Exploring a minibinder against a ubiquinol-cytochrome C chaperone family protein

The starting design is a helical minibinder of 63 residues, modelled against a ubiquinol-cytochrome C chaperone family protein from Alphaproteobacteria. Every structure and binding outcome here is a computed prediction, with no experimental affinity data behind it.

Target: MRFTRVMNSGVADEPARTLYAQIVAQARRAEFYTACGVPDTLDGRFEMVALHAFLVLHRLKKLDAGALAQALFDTMFMDMDENLREIGVGDLSVGKRVKQMVSAFYGRVAAYETGLAGEAGALEAALARNLYGTVEAGPARLERMAAYLRREALALEAQDATAIASGTVSFGPPPGAGEDRKEMAS

Starting design: MDLEEFKEWLDFLKDILNDALEDLKSYPSYADLSPKELEKKMYEFISDFSGITKEEFKEVMKR

Backbone model:
């Protein structure tokens, strides 16, 4: 797969792997697929990884950390290529599937970046289409997920730049984590 | 550098970028942008992490 002209020579490999592991760990939190209603399918799991990868890439762009950003992107799609092969997708089909996933990811980055810039309804529309494209999420779920995305973008902005450059990020709880919280006016 | 491999790489990028641009245009914020403005916006979103040079992007969009 040739998504970058320069193969990562290992300069940013360890930080990128560490960032990616944290992205995947957050994206796997059960609350996204229960309280948040994200379909628990291969596509829904991709969308959650893509969403969290976007958040980290968005922060790395502000740090002018292009080498790490490229390494993270490469790590993500190498992992997706490997996952497809492990579930039995043949060599001839893997390239096509990864191409489709990269195209989708470019679209997600553009849509989420636009939504975070404050365009009216853009973030909710992106989430409805990308995360909830096969279900009806309803306005409350869309608003909660949009608030989550904005909260995490702000939280990443506040995290130490040196720690992030070394591969360390922290994500807060998914919407609905600890479902024992009280509903306002049920 | 094999010229045929480079042409295949450009065709691969063209497919990816065309699909991504079509998707972006479907959002209200981008529905009325000219093709050239849409291409510029897409590159701004992906340049930092994609590994696609500005020269490669221009060449791909020419195809």
């Amino acid at each position: 797969m040739r998504f970058t002209r320069v193969m990562n020579s290992g300069v940013a490999d360890e930080p990128a792997r560490t960032l990616y592991a944290q992205i995947v760990a957050q994206a796997r939190r059960a609350e996204f697929y229960t309280a948040c209603g994200v379909p628990d399918t291969l596509d829904g799991r991709f969308e959650m990884v893509a969403l969290h990868a976007f958040l980290v890439l968005h922060r790395l762009k502000k740090l002018d950390a292009g080498a790490l950003a490229q390494a993270l992107f490469d790590t993500m799609f190498m992992d997706m290529d490997e996952n497809l092969r492990e579930i039995g997708v043949g060599d001839l089909s893997v390239g096509k599937r990864v191409k489709q996933m990269v195209s989708a990811f470019y679209g997600r980055v553009a849509a989420y970046e636009t939504g975070l810039a404050g365009e009216a309804g853009a973030l909710e529309a992106a989430l409805a289409r990308n995360l909830y494209g096969t279900v009806e999420a309803g306005p409350a779920r869309l608003e909660r997920m949009a608030a989550y995305l904005r909260r995490e973008a702000l939280a990443l902005e506040a995290q130490d730049a040196t720690a992030i450059a070394s591969g360390t990020v922290s994500f807060g709880p998914p919407p609905g984590a600890g479902e024992d919280r009280k509903e306002m006016a049920s | 550098m094999d010229l045929e491999e480079f042409k295949e790489w450009l065709d691969f990028l063209k497919d990816i970028l065309n699909d991504a641009l079509e998707d972006l245009k479907s959002y209200p914020s981008y529905a009325d942008l000219s093709p050239k403005e849409l291409e510029k916006k897409m590159y701004e979103f992906i340049s930092d992490f994609s590994g696609i040079t500005k020269e490669e992007f221009k060449e791909v969009m020419k195809r």

The binder's first helix lies across a target helix that carries K99, S103 and Y106. Binder F12 and D15 meet target K99, while binder I16, L17 and A20 gather around target Y106. The binder's second helix rests near target K61 and A110, and the following loop sets F49 among hydrophobic target side chains. Each step mutates the best design so far and is compared with it.

Problem. Binder E22, in the first helix, has no lasting contact with the target. If E22→K were made, would predicted binding suffer?

Solution. No, it would actually improve, and this variant becomes the best design so far. K22 makes no lasting contact either, so the contacts do not explain the gain. A positive charge may ease repulsion within this acidic helix.

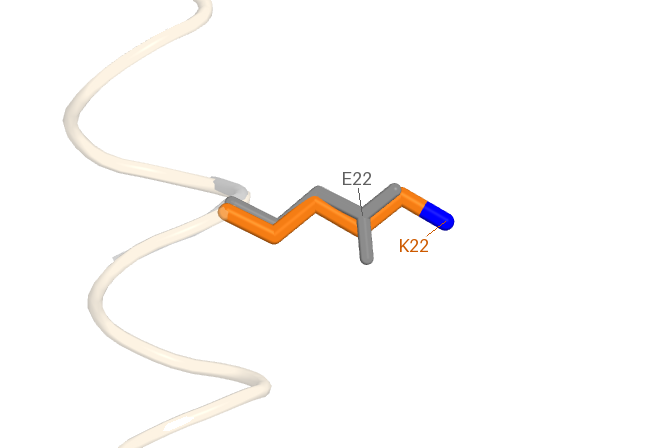
Binder E22→K, with no target residue near enough to draw; close-ups show the old side chain in gray, the new in orange and target residues in blue. Throughout, dashed lines are the polar contacts of just the one model drawn; some don't hold up in repeat predictions, and the text doesn't count them.

Problem. Binder L13, in the first helix, has no stable target contact. Y27, in the next loop, lies against target A111 and R129 and hydrogen-bonds to N130. How should a variant with L13→Q and Y27→N rank in predicted binding?

Solution. Above the best design so far, so both mutations are carried forward with K22. Q13 grazes target Y106, and N27 only brushes target A111. Binder D23 loses its salt bridge to target R129, and binder I52 loosens against target Y106. The contacts offer no clear reason for the gain, and neither mutation can be credited alone.

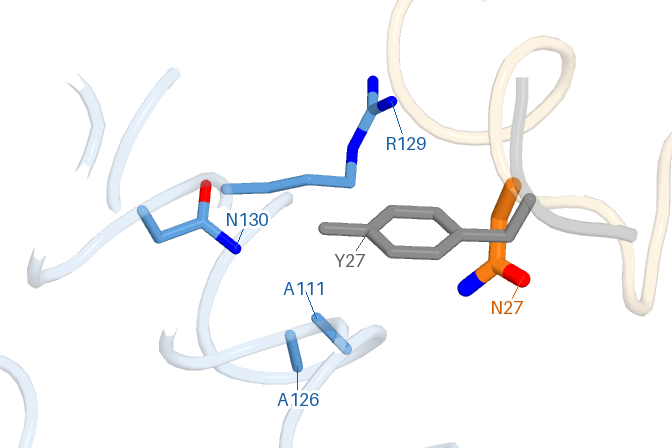
Binder Y27→N beside target A111, A126, R129 and N130.

Problem. Binder F12, in the first helix, rests against target M1 and K99. Loop residue F49 nestles among target L57, A69, F73, F105, Y106 and V109. Does F12→P with F49→L leave predicted binding unchanged?

Solution. No, it falls sharply, and the binder has no reliable placement. Proline may distort the helix, and leucine may underfill the pocket. Either could account for the loss.

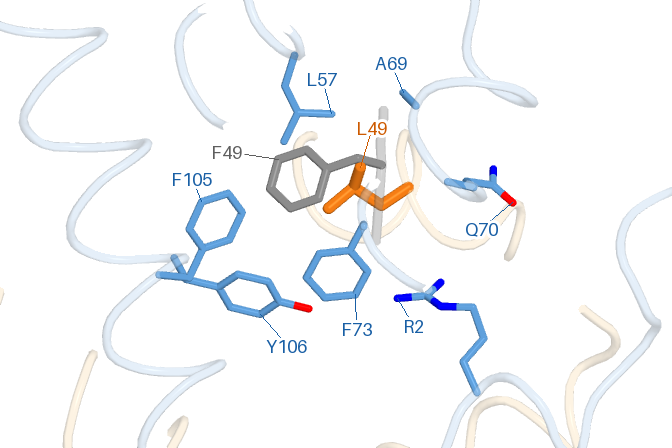
Binder F49→L, overlaid on the earlier pose, among target residues including L57, F73, F105 and Y106.

Problem. Binder M1, at the start of the chain, touches target R5. F45, in the second helix, lies against target A110 and E113. Is predicted binding worse or better with M1→L and F45→Y?

Solution. Much worse. L1 and Y45 keep those contacts, and Y45 even adds a hydrogen bond to target T114. Burying the hydroxyl may cost more than that bond repays, but the contacts show no clear cause, and L1 may be responsible.

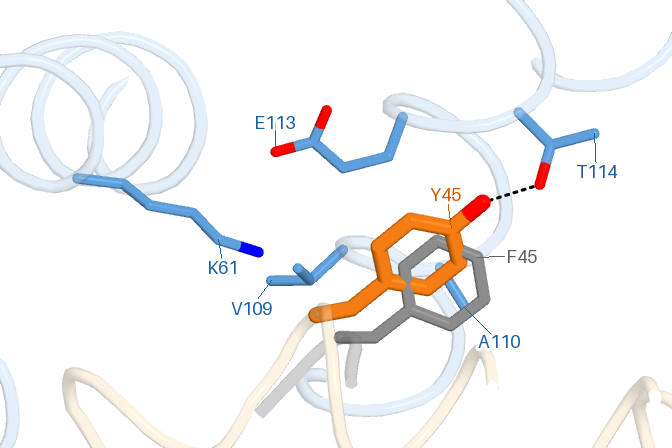
Binder F45→Y near target A110, E113 and T114.

Problem. Binder E44, in the second helix, shares a backbone hydrogen bond with target K61. Is E44→T a predicted upgrade?

Solution. No, more of a sidegrade, and it is not kept. T44 preserves the bond, which probably depends little on the binder's side chain. The salt bridge from binder D23 to target R129 returns without evident benefit.

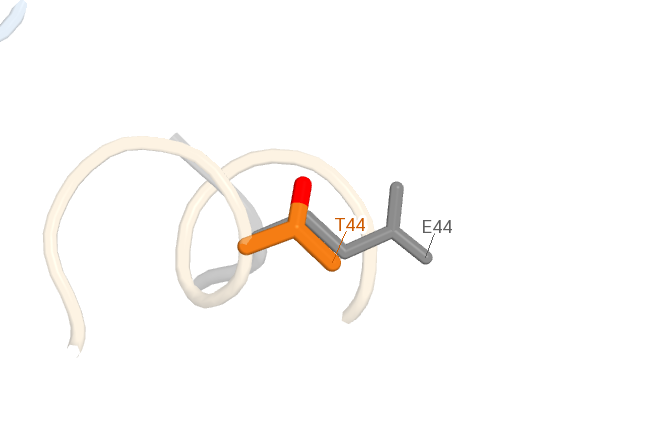
Binder E44→T, with no target residue close enough to be drawn.

Problem. Binder S26, at the end of the first helix, now has no persistent target contact. Does S26→H compromise predicted binding?

Solution. No, it roughly matches the best design so far, which stays in place. H26 only skims target R129, probably too lightly to matter.

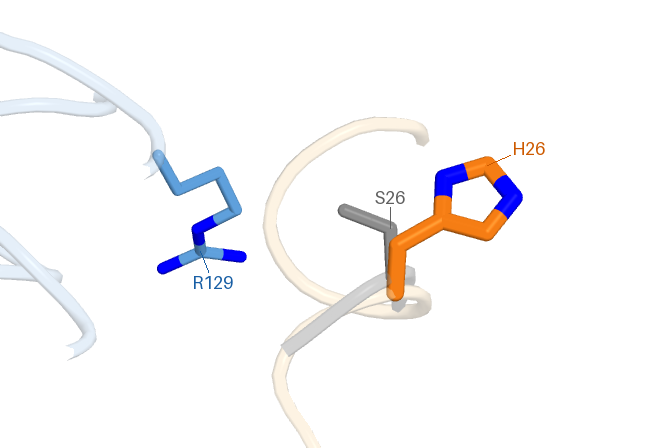
Binder S26→H beside target R129.

Problem. Binder Y30, in the first connecting loop, touches and hydrogen-bonds to target T114. D48, in the loop after the second helix, leans against target K61. If Y30→N and D48→S were made, would predicted binding suffer?

Solution. Yes, severely, and the binder's position becomes uncertain. Asparagine lacks the ring's reach and surface, while serine removes a negative charge beside a target lysine. Both are plausible costs that this step cannot separate.

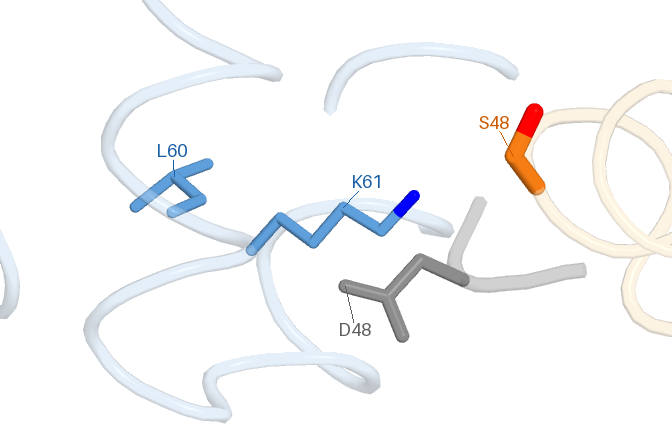
Binder D48→S, overlaid on the earlier pose, beside target L60 and K61.

Problem. Binder Y30 still meets target T114 through packing and a hydrogen bond, while K62, in the third helix, has no lasting target contact. Where should Y30→F with K62→S rank in predicted binding?

Solution. About level with the best design so far, and neither mutation is kept. F30 retains the packing without the hydrogen bond, and S62 stays clear of the target. Binder A20 trades its hydrogen bond to target S103 for packing, and binder M42 reaches target Y106. The hydroxyl at position 30 seems dispensable, although these adjustments may compensate for it.

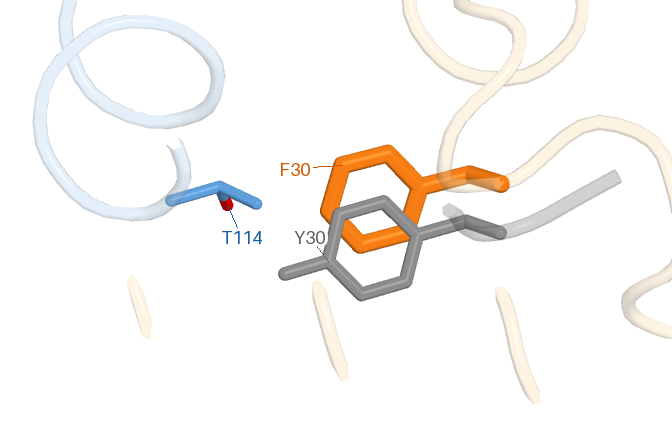
Binder Y30→F beside target T114.

Problem. Binder L17, in the first helix, presses against target Y106, and loop residue D48 against target K61. Does L17→F with D48→N leave predicted binding unchanged?

Solution. No, it drops steeply, though F17 and N48 touch the same partners. The larger ring may crowd target Y106, or the neutral amide may miss the attraction to target K61. Both variants that remove the charge at 48 fare badly, but each carries a second mutation.

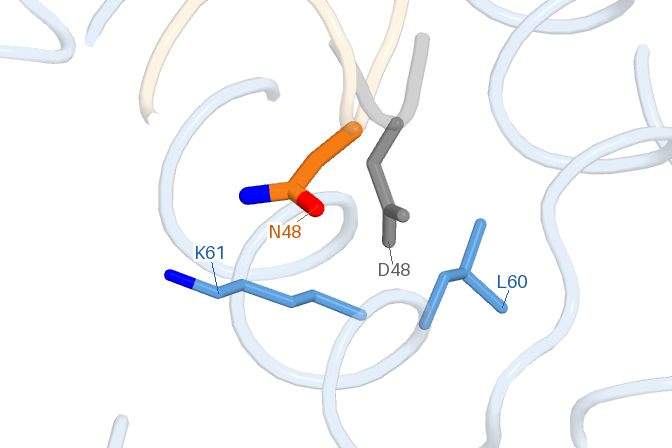
Binder D48→N beside target L60 and K61.

Problem. Binder F12 lies against target M1 and K99, and loop residue S29 brushes target T114. Is predicted binding worse or better with F12→E and S29→E?

Solution. Far worse. The binder shifts, and neither glutamate holds a target contact. Although target K99 could in principle pair with an acid, its hydrocarbon stem may be better served by a ring. The effect of E29 cannot be separated out.

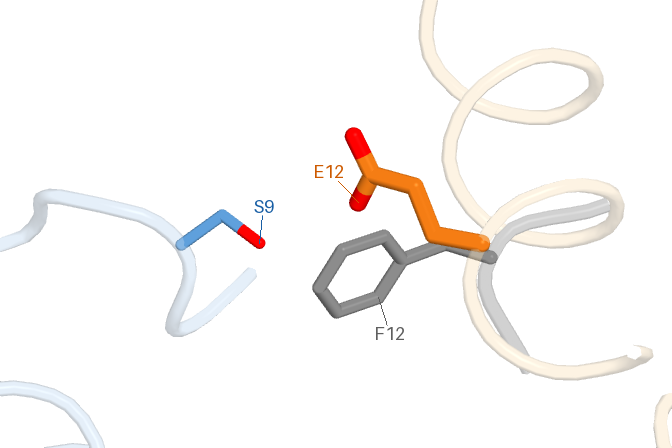
Binder F12→E, with the old binder overlaid on the new pose and target S9 drawn.

Problem. Binder F12 covers target M1 and K99 with its ring. Is F12→A, on its own, a predicted upgrade?

Solution. No, a downgrade. A12 touches target F3 but loses both former partners. Since alanine suits a helix, the likely cost is lost nonpolar surface. This also fits the poor results of the variants with proline and glutamate here.

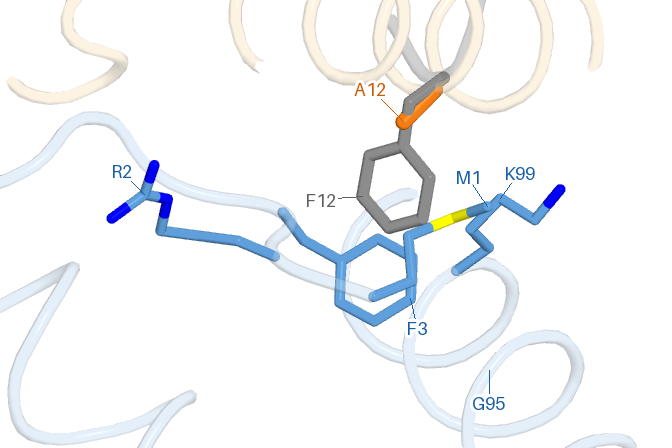
Binder F12→A near target M1, F3 and K99.

Problem. Binder L24, in the first helix, now only grazes target A110, and loop residue I52 only grazes target Y106. Does L24→A with I52→L compromise predicted binding?

Solution. Yes, badly, leaving no dependable model of the complex. Such light contacts hardly explain the loss. One or both residues may support the binder's own fold.

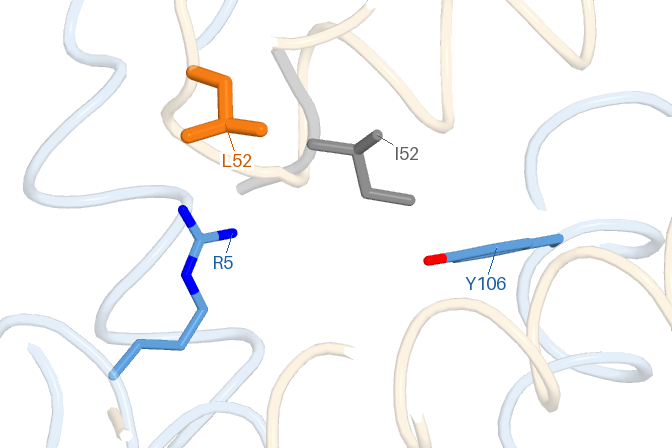
Binder I52→L, overlaid on the earlier pose, near target R5 and Y106.

Problem. Binder A20, in the first helix, sits against target Y106 and shares a backbone hydrogen bond with target S103. If A20→Q were made, would predicted binding suffer?

Solution. Yes, greatly, and the binder finds no convincing position. The two helices approach closely here, so there is probably room for a methyl group but not for glutamine's long, polar side chain.

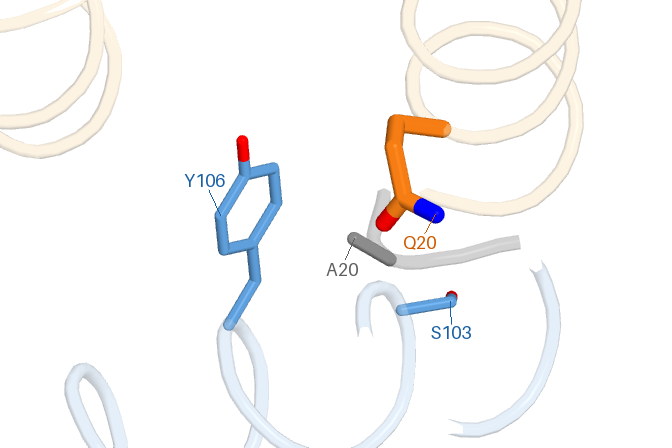
Binder A20→Q, overlaid on the earlier pose, beside target S103 and Y106.

Problem. Binder F49 reaches from its loop into the pocket of target L57, A69, F73, F105, Y106 and V109. How should F49→Q rank in predicted binding?

Solution. Far below the best design so far, with no trustworthy placement. This single mutation isolates the importance of F49. An amide probably finds few hydrogen-bond partners in so greasy a pocket. The earlier leucine variant hints that size and shape matter too, though it also carried P12.

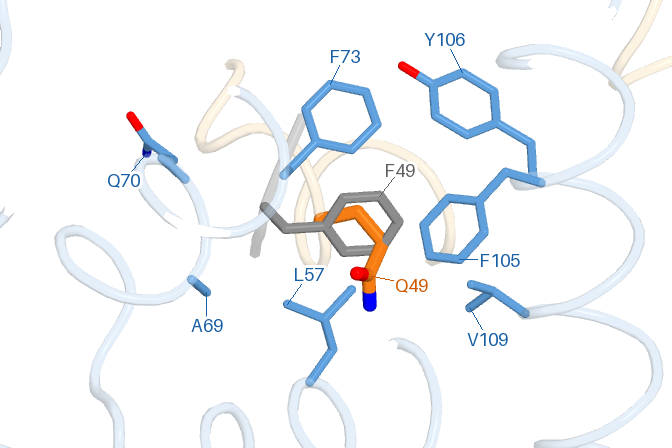
Binder F49→Q, overlaid on the earlier pose, among target residues including L57, F73, F105, Y106 and V109.

Problem. In the same binder loop, G51 lightly touches target R5 and Q70, and I52 skims target Y106. Does G51→A with I52→L leave predicted binding unchanged?

Solution. No, it goes down a long way, and the binding arrangement is unresolved. Glycine allows backbone angles that strain alanine, so the loop presenting F49 may be disturbed. Leucine at 52 is also suspect, having appeared in two poor variants, but never alone.

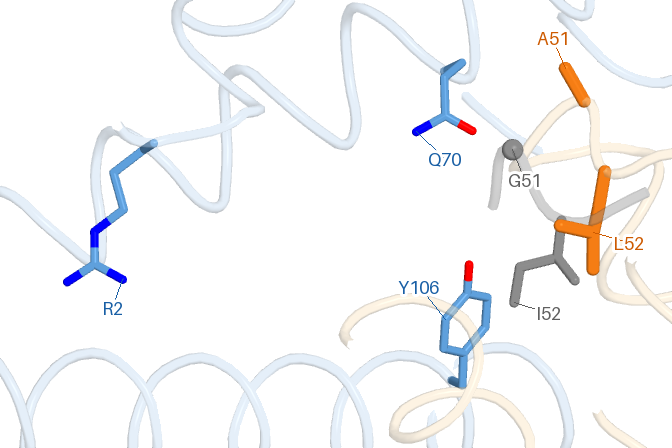
Binder G51→A and I52→L near target R2, Q70 and Y106.

Problem. Binder E8, in the first helix, brushes target M1, and loop residue S50 brushes target F73 and Y106. Is predicted binding worse or better with E8→L and S50→D?

Solution. Much worse, and the binder cannot be placed with confidence. Aspartate may be costly to bury beside the target's aromatic rings, though L8 could also contribute.

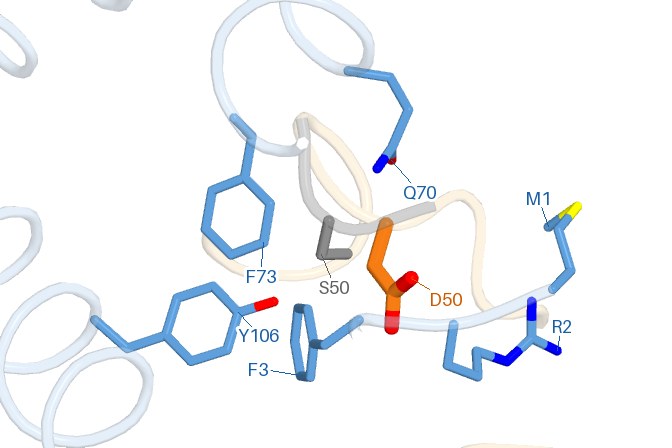
Binder S50→D near target residues including R2, Q70, F73 and Y106.

The best design overall comes from the second step and carries L13→Q, E22→K and Y27→N. It is predicted to bind far better than the start, with a confidently modelled interface.

Final design: MDLEEFKEWLDFQKDILNDALKDLKSNPSYADLSPKELEKKMYEFISDFSGITKEEFKEVMKR

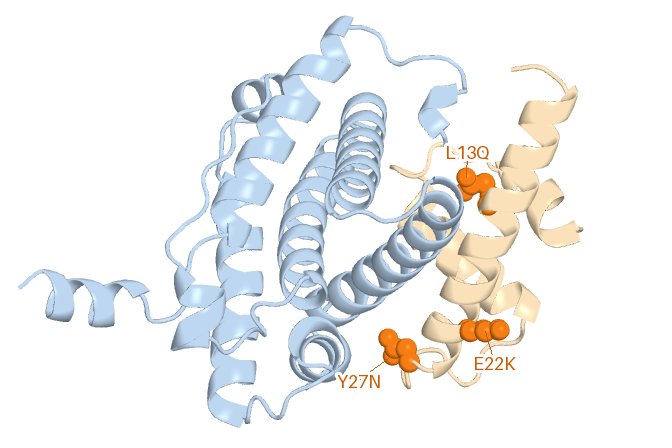
The whole final complex, with the target pale blue, the binder pale orange and side chains that differ from the start as orange spheres.

The predictions favor a binder that fills the target's hydrophobic pocket and fits closely around its Y106 helix. Single mutations give the clearest support to a large nonpolar ring at binder 49 for the pocket, another at 12 for target M1 and K99, and a small residue at 20. In the model, binder I16, L17 and I46 also surround target Y106, F45 covers target A110, and D15 and E56 form salt bridges with target K99 and R5, respectively.

Paired mutations more tentatively favor an aromatic residue at binder 30, an acid at 48 beside target K61, and an intact S50, G51 and I52 loop. Binder positions 26 and 44 tolerate the changes tried, contacts with target R129 and N130 appear dispensable, and lysine is favored over glutamate at 22, away from the interface. The predictions argue against shrinking the rings at 12 and 49, putting polar groups in their place, or adding bulk at 20.